Q: A proline sits within a strand of this site on a bacterial retroviral-like aspartic protease. How does the nanobody meet it?

Target: MSIIRIPLRFTGSKGEKIVYALFDSGATYSCLSTETANEIETPVKLYEPLRIATASESHCVVVEEAMRADFYHDDIRLSDEFMVVPGLSEEAIIGINTLQKWRIKLDFEHDKVIVNPKVAEYILKDLKEPRNKGQRKVE

Starting nanobody: EVQLVESGGGLVQPGRSLTLSCAASGFTFRGRLMGWYRQAPGKQRELVAAIQDSLITYADSVKGRFTISRDNAKNSIYLQMNSLRPEDTALYYCAAYGAEGPEDYWGQGTQVTVSS

A model of the two together, with the target as the first chain:
Amino acid sequence: MSIIRIPLRFTGSKGEKIVYALFDSGATYSCLSTETANEIETPVKLYEPLRIATASESHCVVVEEAMRADFYHDDIRLSDEFMVVPGLSEEAIIGINTLQKWRIKLDFEHDKVIVNPKVAEYILKDLKEPRNKGQRKVE
Amino acid sequence: EVQLVESGGGLVQPGRSLTLSCAASGFTFRGRLMGWYRQAPGKQRELVAAIQDSLITYADSVKGRFTISRDNAKNSIYLQMNSLRPEDTALYYCAAYGAEGPEDYWGQGTQVTVSS
């Protein structure tokens, strides 16, 4: 009952794909499998590889690449950096850094992912007239 | 109020076909990401197929055997299940993602049992 997996539309420079995503507040980083990542975007090489311990597999995974992707809950556009993980057993993991960034709530009693559309709103005024700056609007 | 009503489940012999339907109401159906999940006793719920406009994905275990489709005029999605196997036995759920507000919605499920 403490596991939420739902399909989400992911988009990047190579196109779009419905990705079955695990929401895991116990994971620090958001991740994509190598296969899923390469269908959506061209990953970039990390300056220094990241080592991530895996409790279920008793070994450390070395992450050499990451990518930015957009993902959607309904029409709400969200985004983050995704670590590209070779041999990941999930297509995608949405980790705590992404959950906190977008204030995504997980309702395990009702198996729901809750995204408030107001956290993703932007107001951008005419850039030639510096009266207001474009700002991200919350609530 | 959002409603998702599954139908079409039943008992079938291996190798046979079955079509599931999900009728949706209470939200704007066109363009909504919709999916079919299944859960066998003692197993975690797993995605079977999902559809949004022309985008479709299938679980590896059902590729080539199952086909998801939608009919926007009837506010419905369908799952055509061919070449059924005993391991396809499960309670099948319809789901709508982000329907009417920030929440996801699930139906009550329809049972599919594949046995000799």

A: All structures and outcomes here are computed, not measured. With each chain numbered sequentially, rather than by an antibody scheme, that proline is target P7. Binder L33, Y37, L47, A50 and Y97 surround it, while the CDR3 loop also reaches target H73 and the stretch from K112 to V115.

Q: What does A50I+Y97L do to the binder?

A: Predicted affinity is far lower. Originally, A50 in CDR2 rests against target P7 and I18, and Y97 in CDR3 against I6 and P7. The mutant cannot be placed reliably. Crowding by isoleucine or loss of the aromatic ring could be responsible.

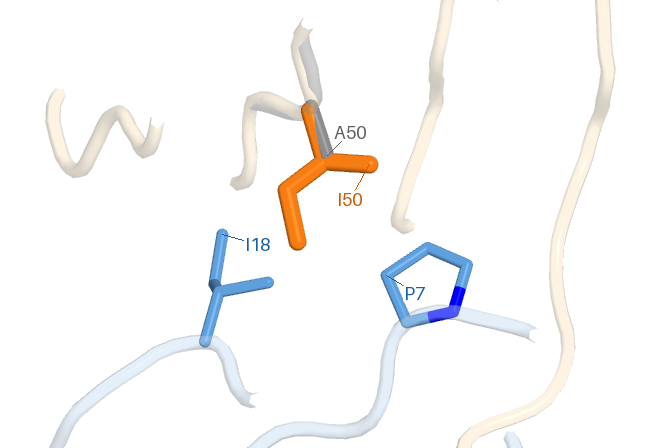
A50I laid onto the earlier pose near P7 and I18, with the old side chain gray, the new one orange and target residues blue. These views use one predicted model apiece and draw its polar contacts as dashes; the text follows the consensus of the predictions, so the two can differ.

Q: And E103Y+D104T, in CDR3?

A: This pair is predicted to be neutral, and is not kept. Y103 still touches target K112 but loses glutamate's salt bridge. T104 gives up a hydrogen bond to target H73 and only grazes I6 and K112. Neither polar contact seems essential here.

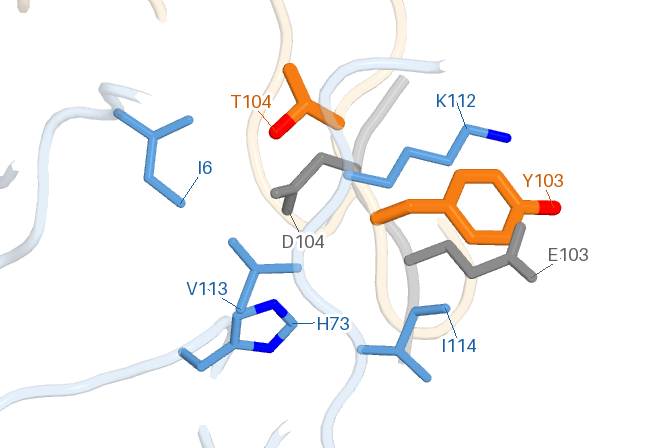
E103Y+D104T beside target I6, H73 and K112.

Q: How does Y97I+P102V fare?

A: It is predicted to be strongly deleterious. It replaces the ring against target I6 and P7, along with a CDR3 proline that touches I114 and V115 and shares a backbone hydrogen bond with V115. No dependable pose emerges, so the new contacts are unknown.

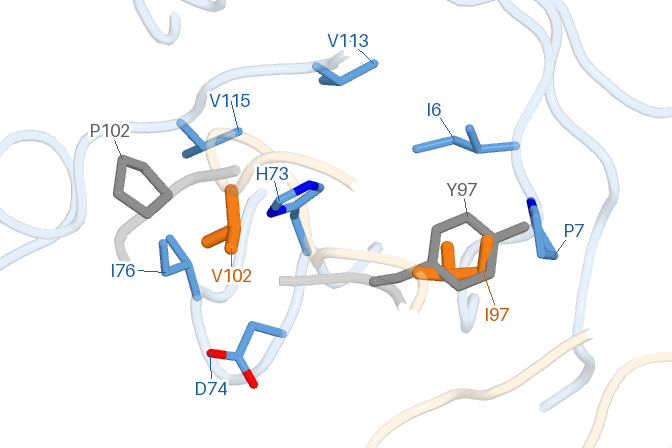
Y97I+P102V laid onto the earlier pose near target I6, P7 and V115.

Q: What about Y97F+P102W?

A: Predicted affinity is much higher, making this the best design so far. F97 keeps the packing against target I6 and P7 without a hydroxyl to accommodate. W102 retains the backbone bond to target V115 and reaches N116 and P117, while binder E103 gains contact with I114. Either the less polar ring or the broad indole could account for the gain.

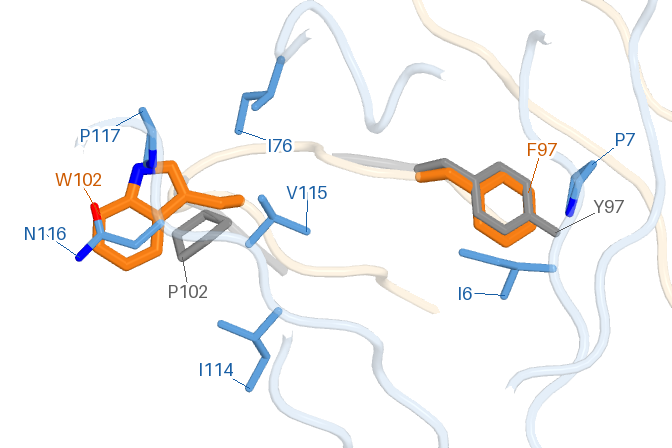
Y97F+P102W with target I6, P7, V115, N116 and P117.

Q: What happens with F97Y+W102Y?

A: The mutant has far lower predicted affinity, and no trustworthy pose shows whether the contacts at target I6, P7 and V115 to P117 survive. Both positions remain aromatic, so a ring alone is apparently insufficient.

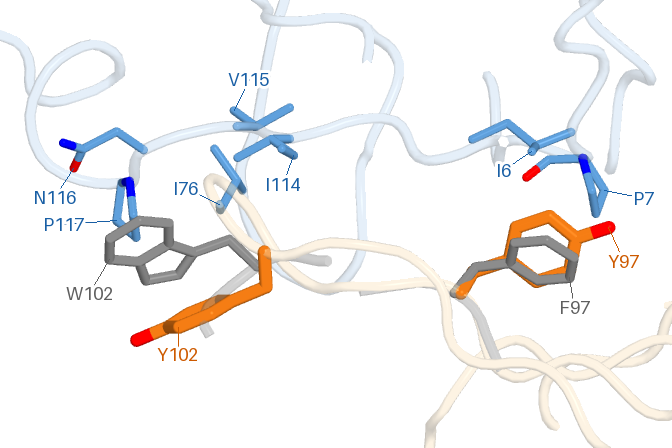
F97Y+W102Y laid onto the earlier pose near target I6, P7 and V115.

Q: And L55R+D104Q?

A: Predicted affinity is much lower. In CDR2, R55 keeps leucine's contacts with target R9, E16 and I18 and adds a salt bridge to E16, but brings positive charge close to R9. Q104 trades hydrogen bonds with target H73 and the V113 backbone for one to the D111 backbone. Binder Q52 and W102 also lose hydrogen bonds. Repulsion and lost bonds may outweigh the new bridge.

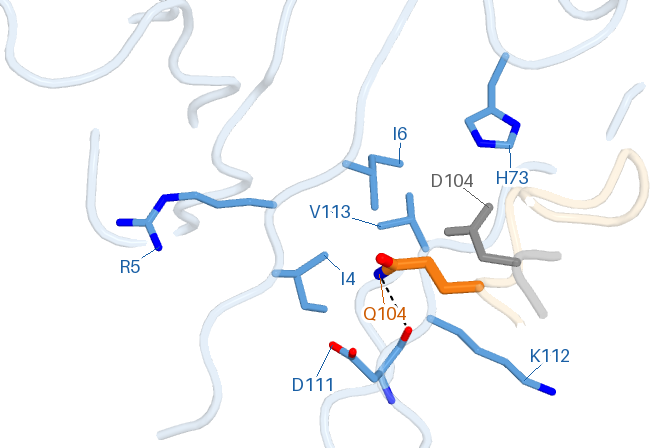
D104Q among target I6, H73, D111 and V113.

Q: What follows from L33G+Q52N?

A: The prediction is strongly deleterious, with no reliable placement. L33 in CDR1 covers target P7 and L8, and Q52 in CDR2 hydrogen-bonds to R9. Glycine removes that nonpolar cover, and the shorter asparagine may not reach its partner.

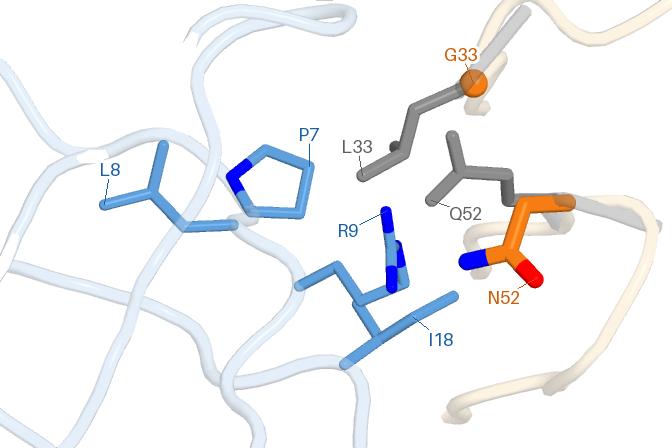
L33G+Q52N laid onto the earlier pose near target P7, L8 and R9.

Q: How about T57I+W102H?

A: Here predicted affinity is far lower. T57 in CDR2 touches target I18, and W102 lies against N116 and P117, but their replacements cannot be positioned with confidence. Histidine offers less surface than tryptophan, though its effect cannot be separated from isoleucine's.

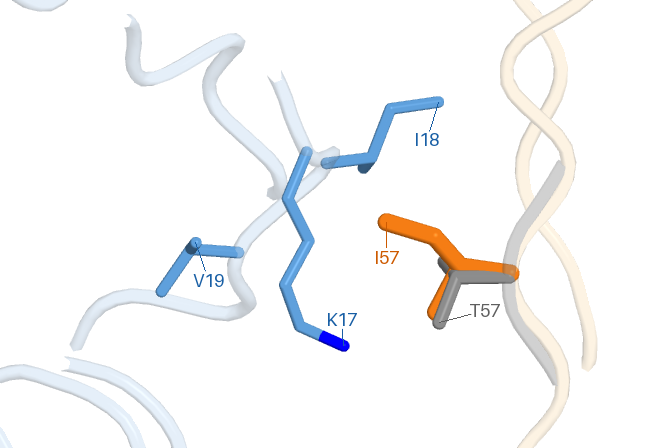
T57I laid onto the earlier pose beside target K17, I18 and V19.

Q: And I51A+E103W?

A: This is predicted to be highly deleterious, and the pose is unresolved. I51 in CDR2 hardly reaches target I18, so alanine might instead disturb the nanobody's own packing. Tryptophan removes the charge that pairs with target K112 and adds bulk near I114.

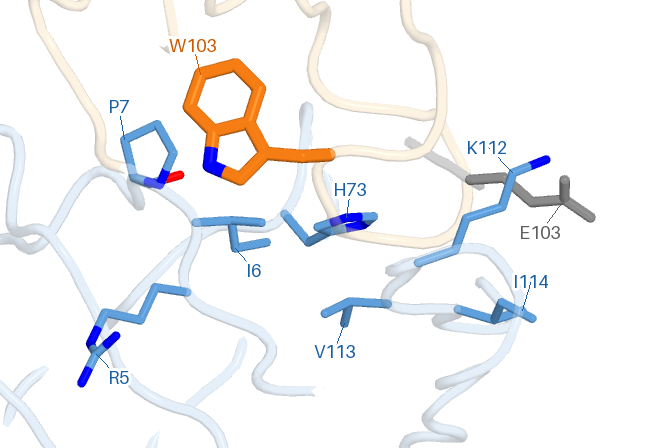
E103W laid onto the earlier pose near target K112, V113 and I114.

Q: What does E103R+D104L do?

A: Predicted affinity is lower. R103 puts like charge beside target K112 in place of a salt bridge, and L104 cannot make aspartate's hydrogen bonds to H73 and V113. Binder W102 gains contact with target H73 but loses its V115 backbone bond. Reversing the charge may cost more than removing it.

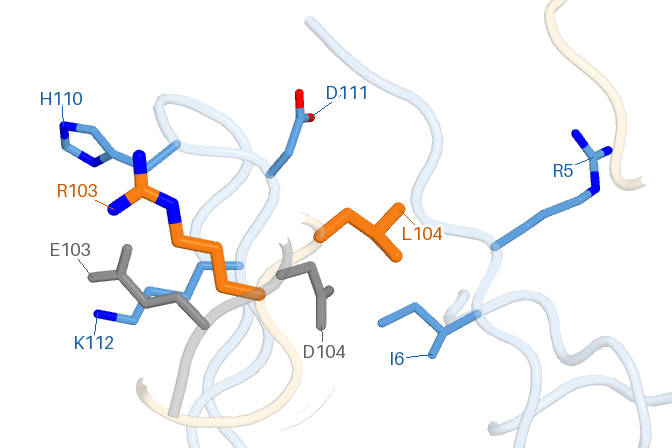
E103R+D104L near target R5, D111 and K112, with the old binder laid onto the new pose.

Q: What about Q52Y+T57L?

A: Predicted affinity is essentially unchanged, so the best design so far stands. Y52 exchanges a hydrogen bond to target R9 for packing against R9 and I18. L57 touches Y20 as well as I18, while binder L55 loses contact with R9. Gains and losses plausibly cancel.

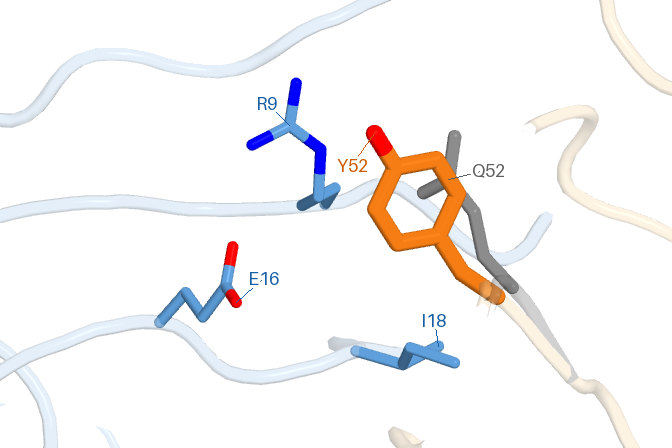
Q52Y beside target R9, E16 and I18.

Q: And R32K+D104N?

A: The pair is predicted to be beneficial and is carried forward. K32 in CDR1 preserves the salt bridge to target D74 and now packs against it too. N104 loses the bond to target H73, keeps the one to the V113 backbone, adds another to the D111 backbone and leans on K112. A neutral amide may suit this backbone near acidic D111, although either substitution could supply the gain.

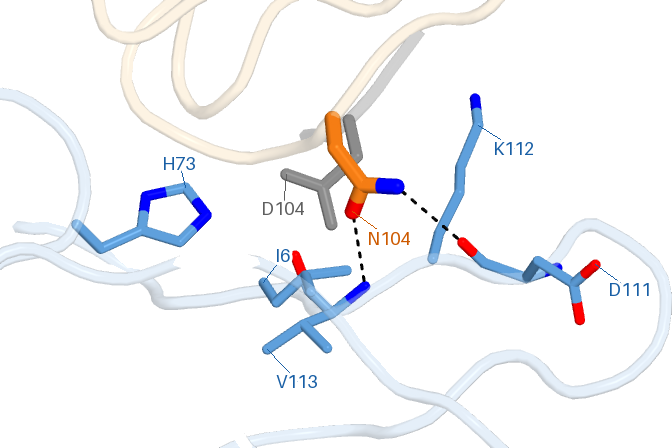
D104N with target H73, D111, K112 and V113.

Q: How does F97Y+N104Y compare?

A: Its predicted affinity is lower. Y97 gains a hydrogen bond to target H73 and contact with L8, but leaves P7. Y104 rests on target I6 without asparagine's two backbone partners, and binder Y37 loses its bond to the R5 backbone. The new contacts apparently do not compensate.

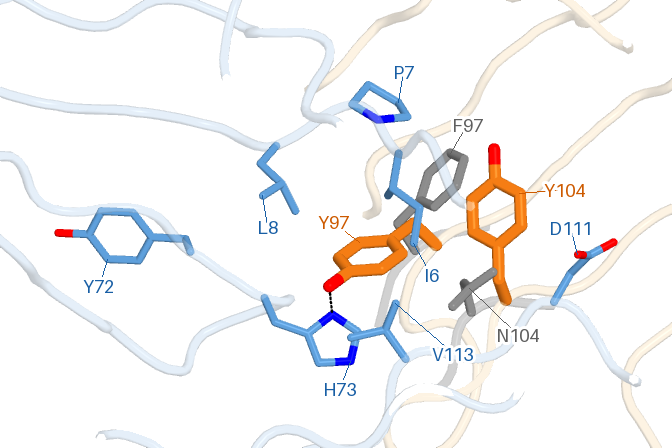
F97Y+N104Y among target I6, P7, H73, D111 and V113.

Q: What happens with I51L+G98Y?

A: It is predicted to be deleterious. Position 51 stays at the fringe of target I18. In CDR3, G98 only skims target H73 and D74, whereas tyrosine packs against both and L8. These added contacts do not explain the decline.

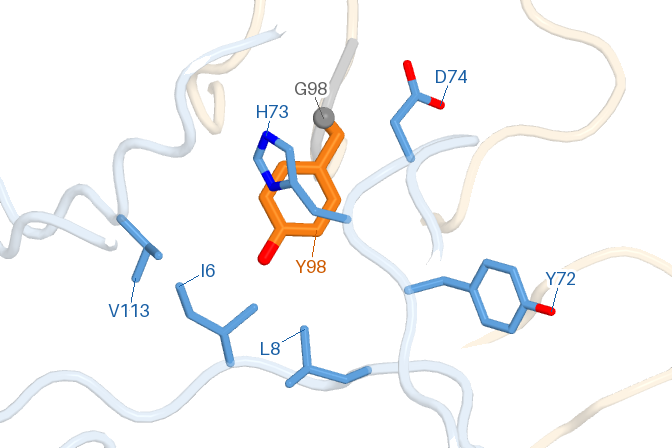
G98Y beside target L8, H73 and D74.

Q: And L33E+Q52W?

A: Predicted affinity is far lower, with no credible pose. Glutamate would put charge where leucine covers nonpolar target P7 and L8. Tryptophan adds bulk where Q52 now only brushes R9 and I18. Either could disrupt the fit.

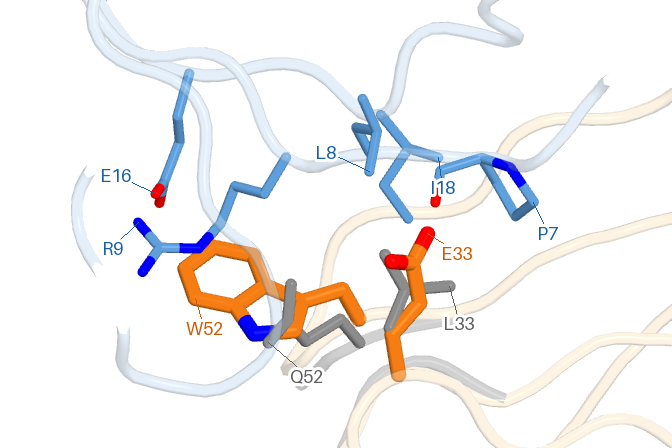
L33E+Q52W laid onto the earlier pose near target P7, L8, R9 and I18.

Q: What about E103V+N104W?

A: The substitutions are predicted to be strongly deleterious. They remove the side chains that form a salt bridge to target K112 and hydrogen bonds to the D111 and V113 backbone. Tryptophan may also be too large, but the pose is too uncertain to tell.

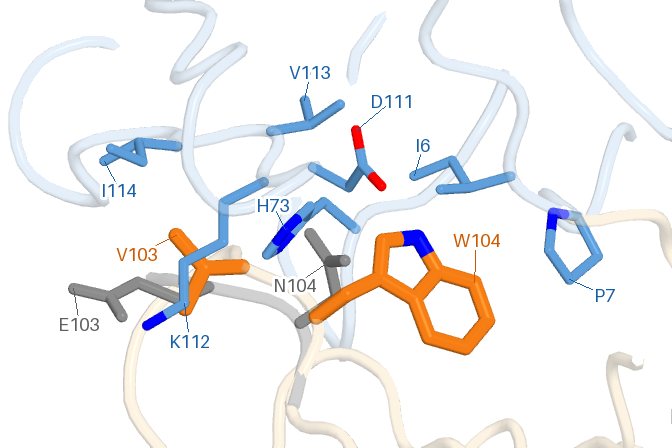
E103V+N104W laid onto the earlier pose near target D111, K112 and V113.

Q: Which design is best overall?

A: The one carrying R32K+Y97F+P102W+D104N. Its predicted affinity is much higher than the starting nanobody's, and its interface is modelled with moderate confidence.

Sequence: EVQLVESGGGLVQPGRSLTLSCAASGFTFRGKLMGWYRQAPGKQRELVAAIQDSLITYADSVKGRFTISRDNAKNSIYLQMNSLRPEDTALYYCAAFGAEGWENYWGQGTQVTVSS

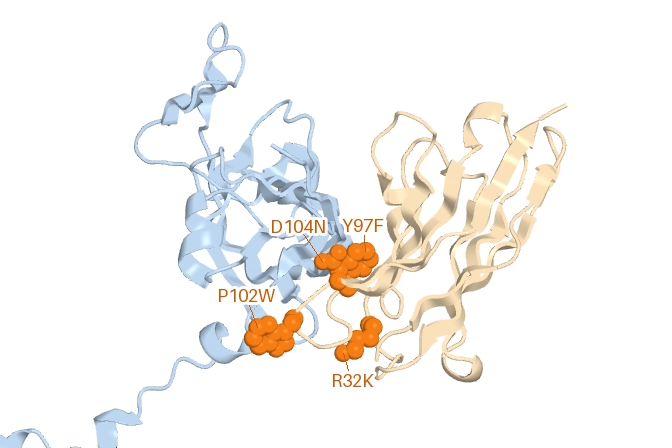
The final complex, with the target pale blue, the binder pale orange and side chains that differ from the start as orange spheres.

Q: What does this target want from a binder?

A: The predictions favor nonpolar cover over target I6, P7 and L8, supplied by binder L33, L47, a small A50 and F97. Alongside, binder L55 and T57 meet target I18, and Y37 meets Y20. They also favor complementary charges, with binder K32 facing target D74 and E103 facing K112, and a compact amide at 104 that bonds to the target backbone. Tryptophan at 102 is favored together with F97, although its earlier contacts are not evident in the final model.

They disfavor mutants that strip away the cover over P7, put arginine beside target R9 or K112, or replace binder N104 with a large aromatic residue. Because the substitutions come in pairs, each preference at a single position remains an inference.